Designing a minibinder against a Bacteroidota topoisomerase IV

The target, a sequence annotated as DNA topoisomerase IV from Bacteroidota: MEKIILFLFALICFKSYSQNCKEVRTGKFIIENKDYGGSIIIRTENSQEEIVEQLNIHSKFDVTWIDDCNYALSNKVKIKGSEYAFLKGKKTDTIFIQIMKTTANSYTFKATSNFSEFETVGIAKKKL

The starting minibinder: SIQKALEKFSKIVEKYKDDPKAQLSAVRAYLRELERQGNKDRLWLFVIKLVKARIAEIEEELQ

Here is the predicted structure of the unmutated complex.
Amino acid sequence: MEKIILFLFALICFKSYSQNCKEVRTGKFIIENKDYGGSIIIRTENSQEEIVEQLNIHSKFDVTWIDDCNYALSNKVKIKGSEYAFLKGKKTDTIFIQIMKTTANSYTFKATSNFSEFETVGIAKKKL
Amino acid sequence: SIQKALEKFSKIVEKYKDDPKAQLSAVRAYLRELERQGNKDRLWLFVIKLVKARIAEIEEELQ
């Protein structure tokens, strides 16, 4: 259950040294994943689109900022592509993102949720 | 294609969403079909990994 629910997350946590989270609050990012190629993230102040081309997934979440470095993803909806029954959750399912470290062109994050005890860490790279 | 494999898996899960014992039987049969093909492509192995995880999830629910 844990690994299926968090398909879009991978890899090991590094100790955070600096947090300038406002610089990655919005924009376009790529999260690499060796199992399915990766995800494109498009985030505004109140929404995040996620595109996984290899899986034919294009969805959108509401974004709620908890503080400068922490936000929640909720109300997932399909924009287009596939909707897989094995990924369906409850309407109350929420993903919590902590931005841990930022660089000029990337950030690391930790993802947790209210529907699984699995934690995932990852790296998102800015896409110009 | 991986998308067709995922769609087939998704249809099995949806068809038996209210009958976990039937879903387990059907997903196990699908796993045997996938493994019979013997494909070692990374994306194919990813689909097998997902199907195995679903089996474990249903088995836990039926305990």

The site spans a target loop at K34, D35 and Y36, a helical stretch at Q54 and L55, and another loop from S82 to F86. The binder's first helix faces L55 and the latter loop, while its third reaches across the site. All structures and binding effects here are computed, not measured.

Is the interaction likely to be reinforced by S10R with A53Q? Binder S10 sits against target Y84 and F86 and hydrogen-bonds to the backbone of A85, while binder A53 meets target I4. No, it is likely undermined. The variant has no reliably modelled placement. Arginine may be too long for the serine's niche, though A53Q could also be responsible.

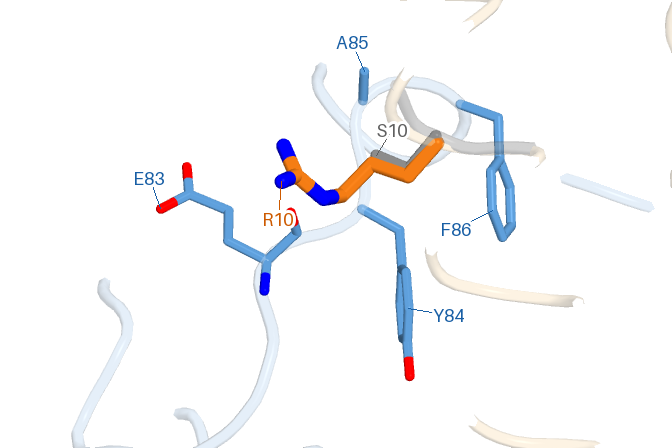
S10R overlaid on the earlier complex near target E83, Y84, A85 and F86, with the old side chain gray, the new one orange and the target blue. Dashes in these pictures mark polar contacts in a single prediction; the description keeps to bonds found in a majority of the models.

Can E14Q be made without fear of losing binding? This first-helix glutamate grazes target A85 and K88. No, predicted binding drops. The docking becomes uncertain, perhaps because neutral glutamine gives up an attraction to K88.

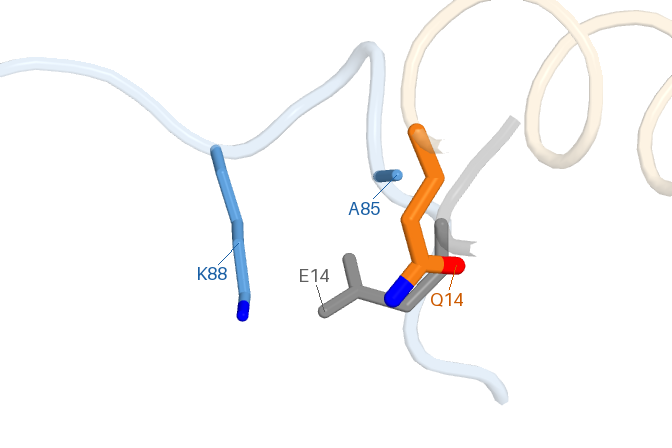
E14Q beside target A85 and K88.

What does L6I do to binding? Binder L6 nestles against target L55, Y84 and F86. It is predicted to weaken binding. No dependable complex emerges. Isoleucine is equally greasy but branches nearer the backbone, so shape probably matters here.

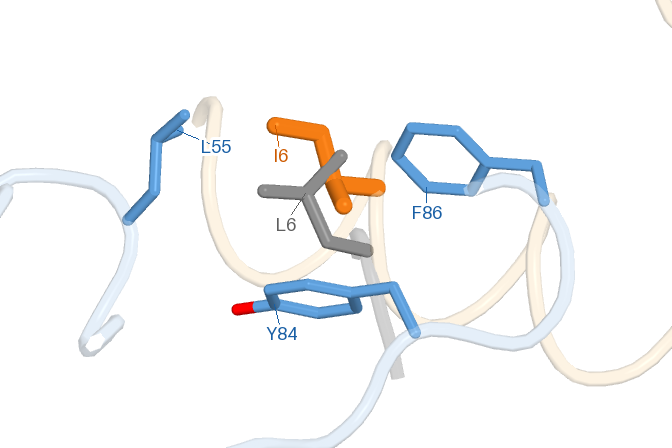
L6I with target L55, Y84 and F86.

Is the interaction likely to be reinforced by pairing E14Q with R42K? Binder E14 lies near target A85 and K88, and R42, on the third helix, leans on target K34. No, it is likely undermined. The binder's position is again unclear. Since E14Q already fares worse alone, this says little about lysine at 42.

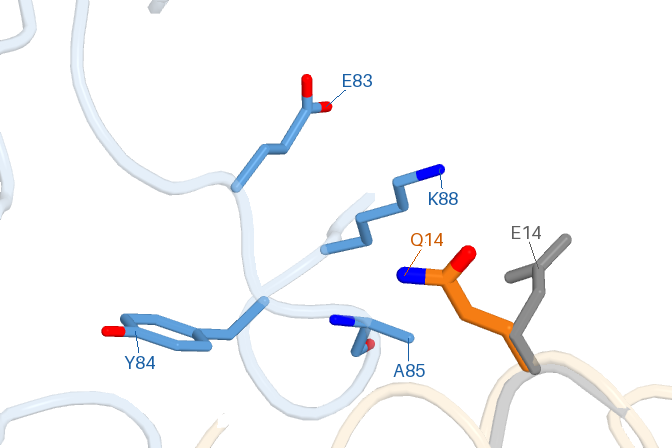
E14Q overlaid on the earlier complex near target E83, Y84, A85 and K88.

Can L43F be made without costing binding? This third-helix leucine rests on target Q54. No, binding likely drops. The variant finds no convincing fit, suggesting that a rigid ring is too bulky here.

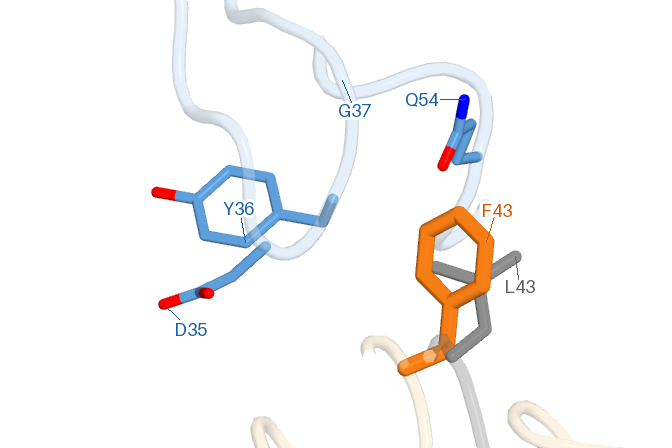
L43F with target D35, Y36, G37 and Q54.

What does E60K do to binding? Binder E60, near the end of the third helix, has no lasting contact with the target. It strengthens predicted binding, and this variant becomes the best design so far. K60 makes no lasting contact either, although binder R42 gains target D35 and binder L50 leaves target F86. The charge reversal may suit the acidic target residues around the site, but the contacts offer no clear explanation.

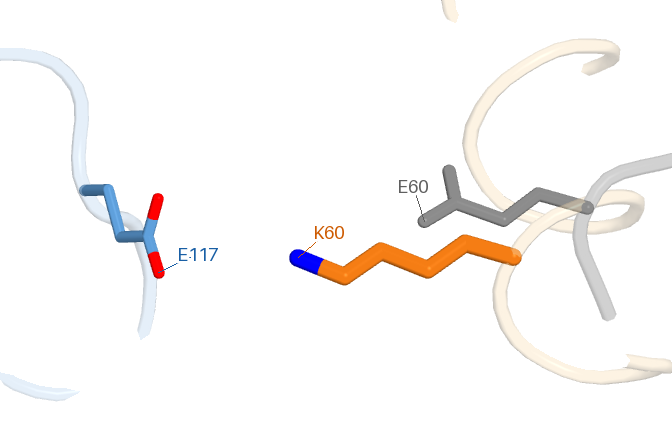
E60K with target E117.

Is the interaction likely to be reinforced by L43R with K49E? Binder L43 now lies against target Y36 and Q54, and binder K49 forms a salt bridge with target D35. No, it is likely undermined severely. R43 keeps only Q54, and E49 loses the bridge. A new bridge from binder R42 to D35 and added packing by binder L50 and A53 do not compensate. Both an acid facing D35 and a charge in the leucine's place are plausible causes.

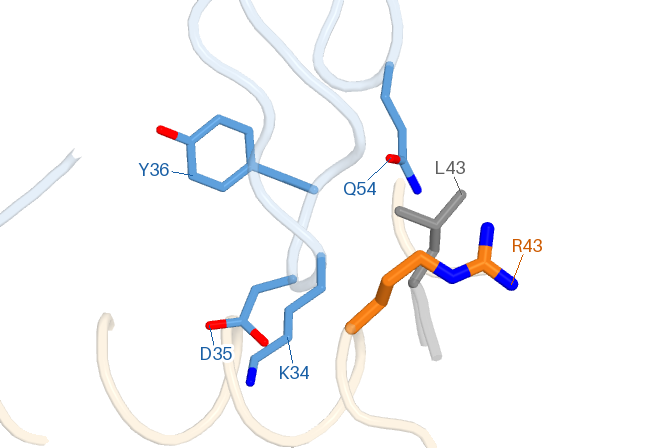
L43R with target K34, D35, Y36 and Q54.

Can I2V and R54H be made without sacrificing binding? Binder I2 skims target Q54, and binder R54 skims target F86. Yes, binding should improve, and both mutations join E60K in the best design so far. V2 lightly touches Q54 and L55, while H54 still only brushes F86. Smaller side chains may sit more comfortably at the rim, but neither mutation can be credited alone.

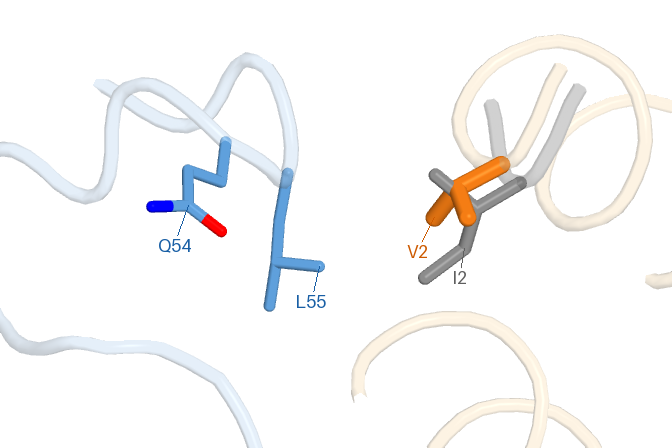
I2V beside target Q54 and L55.

What do E7D and K11E do to binding? On the first helix, E7 just reaches target S82 and Y84, while K11 has no regular partner on the target. They strengthen predicted binding, and both are carried forward. Their own contacts hardly change, but binder Q3 now hydrogen-bonds to S82 and Y84, and binder L6 releases target F86. The pair may let the helix settle differently against the loop.

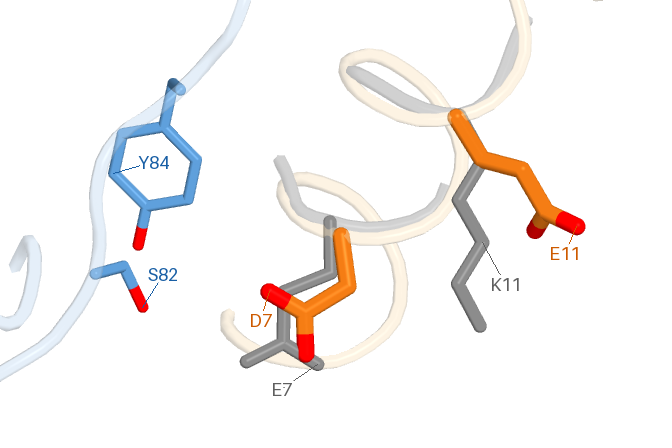
E7D and K11E with target S82 and Y84.

Is the interaction likely to be reinforced by L43M with F46A? Binder L43 contacts target Y36 and Q54, and binder F46 spans target D35, Y36 and L55. No, it is likely undermined badly. M43 keeps the leucine's partners and adds L55, but A46 retains only D35. Removing the ring probably leaves a hollow, although methionine is not tested separately.

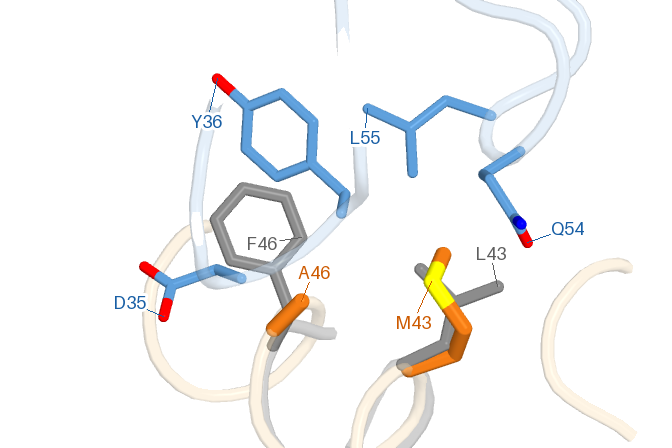
L43M and F46A with target D35, Y36, Q54 and L55.

Can D7V and L43D be made without losing binding? Binder D7 sits at the edge of target S82 and Y84, and L43 covers target Y36 and Q54. No, predicted binding falls sharply. V7 only grazes Y84, and D43 makes faint contact with target D35, Y36, G37 and Q54. Binder Q3 loses its hydrogen bonds as L6 returns to F86. Replacing a hydrophobic contact with an acid beside D35 is a likely cost, and valine may add to it.

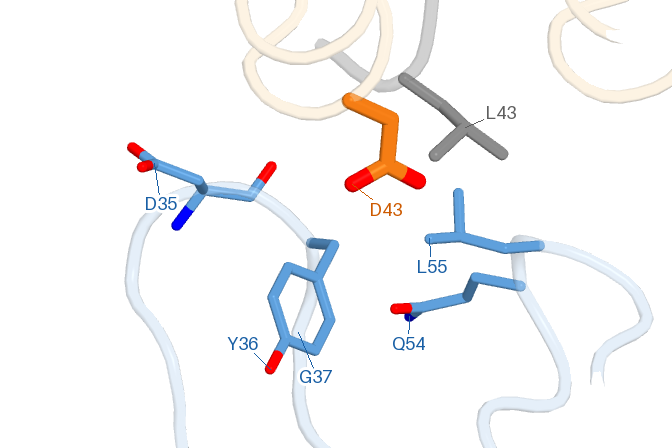
L43D with target D35, Y36, G37, Q54 and L55.

What does Y30H do to binding? Binder Y30 is on the second helix, without persistent target contact. Nothing notable is predicted, and the best design so far stays as it is. H30 also stays clear of the target, which probably explains the tolerance. Binder H54, which by now rests on target F86, loses that packing at no evident cost.

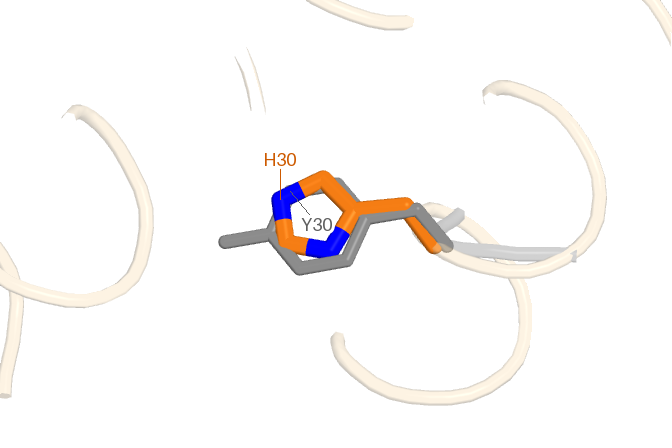
Y30H, with the old binder overlaid on the new complex and no target residue close enough to draw.

Is the interaction likely to be reinforced by F9L with H54Q? Both binder residues press on target F86. No, it is likely undermined to a large degree. L9 still meets F86, but binder Q54 hardly does. Binder V13 also leaves F86, L6 regains it, and Q3 loses its hydrogen bonds. Since the H54 contact seemed dispensable with Y30H, losing the ring at 9 is the likelier cause, though the two are not separated.

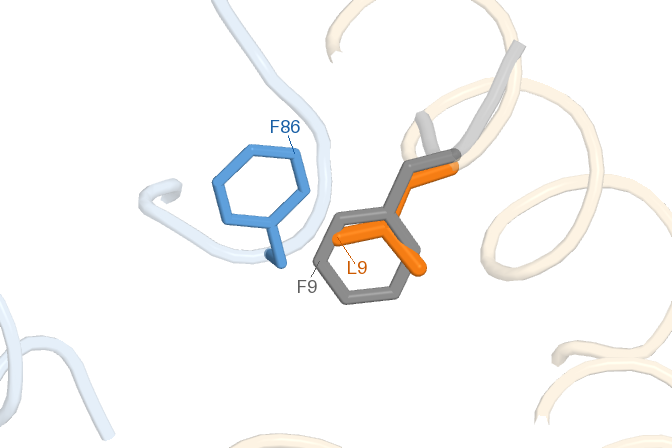
F9L beside target F86, with the old binder overlaid on the new complex.

Can L6Y and V13L be made without harming binding? Binder L6 fits against target L55 and Y84, and V13 against target A85 and F86. No, binding likely drops steeply. No trustworthy arrangement is found. Both side chains grow, and either might crowd the first helix off the target.

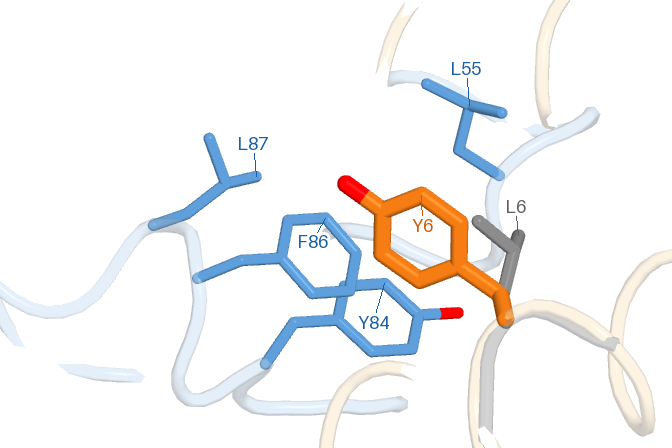
L6Y overlaid on the earlier complex near target L55, Y84, F86 and L87.

What do F9Y and F46R do to binding? Binder F9 contacts target F86, and F46 lies across target D35, Y36 and L55. They greatly weaken predicted binding. The complex cannot be modelled with any certainty. Each mutation brings a polar group into largely hydrophobic packing, so either could be at fault.

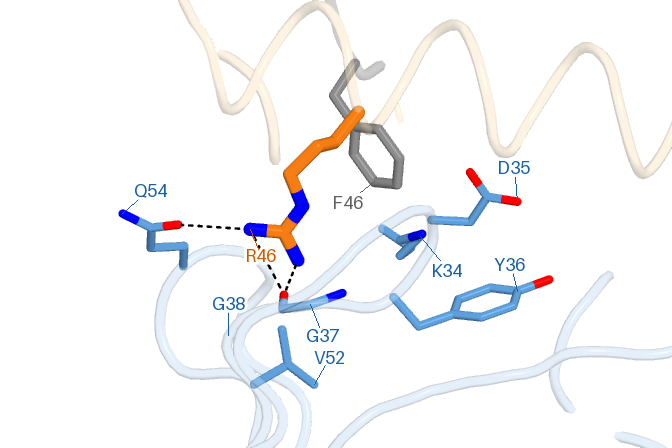
F46R with target K34, D35, Y36, G37, G38, V52 and Q54.

Is the interaction likely to be reinforced by D7Q with K49R? Binder D7 borders target S82 and Y84, and K49 pairs with target D35. No, it is likely undermined. Q7 keeps its light contacts and R49 keeps the salt bridge, but binder Q3 loses its hydrogen bonds and L6 replaces H54 against F86. As with D7V, giving up the aspartate may disturb the first helix, though arginine could share the blame.

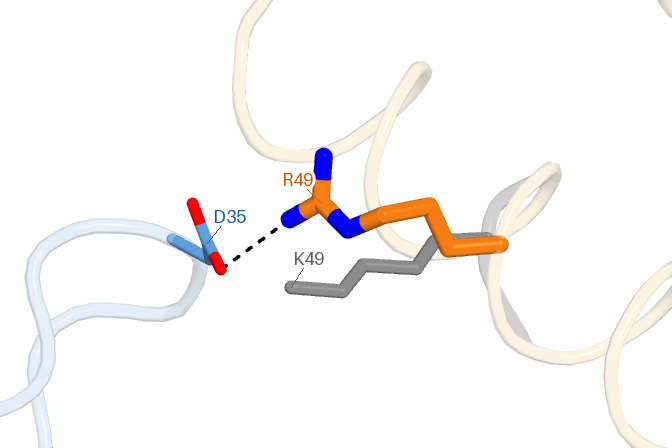
K49R with target D35.

The best design overall carries I2V, E7D, K11E, R54H and E60K. It has a confidently modelled interface and is predicted to bind far better than the start.

Its sequence is: SVQKALDKFSEIVEKYKDDPKAQLSAVRAYLRELERQGNKDRLWLFVIKLVKAHIAEIEKELQ

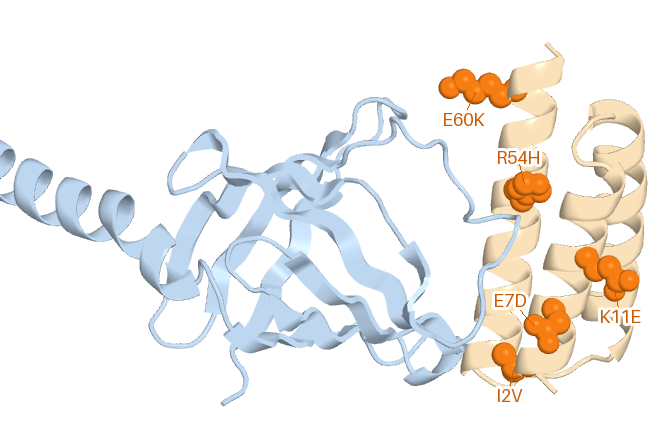
The final complex, with the target pale blue, the binder pale orange and side chains that differ from the start as orange spheres.

The predictions favor a closely fitted hydrophobic core: binder L6 on target L55 and Y84, F9 and V13 around target F86, L43 on target Y36 and Q54, and F46 across target Y36 and L55. Around it they favor a small S10 bonding to the target's A85 backbone, Q3 bonding to target S82 and Y84, K49 paired with target D35, and R42 reaching the target's K34 backbone. Acidic residues at binder 7 and 14 also appear helpful.

Variants that enlarge, shrink or add charge to the core, or place acids beside target D35, are predicted to fare worse, though many carry paired mutations that blur the blame. The modelled gains come from keeping that core and adjusting the rim and positions outside the interface.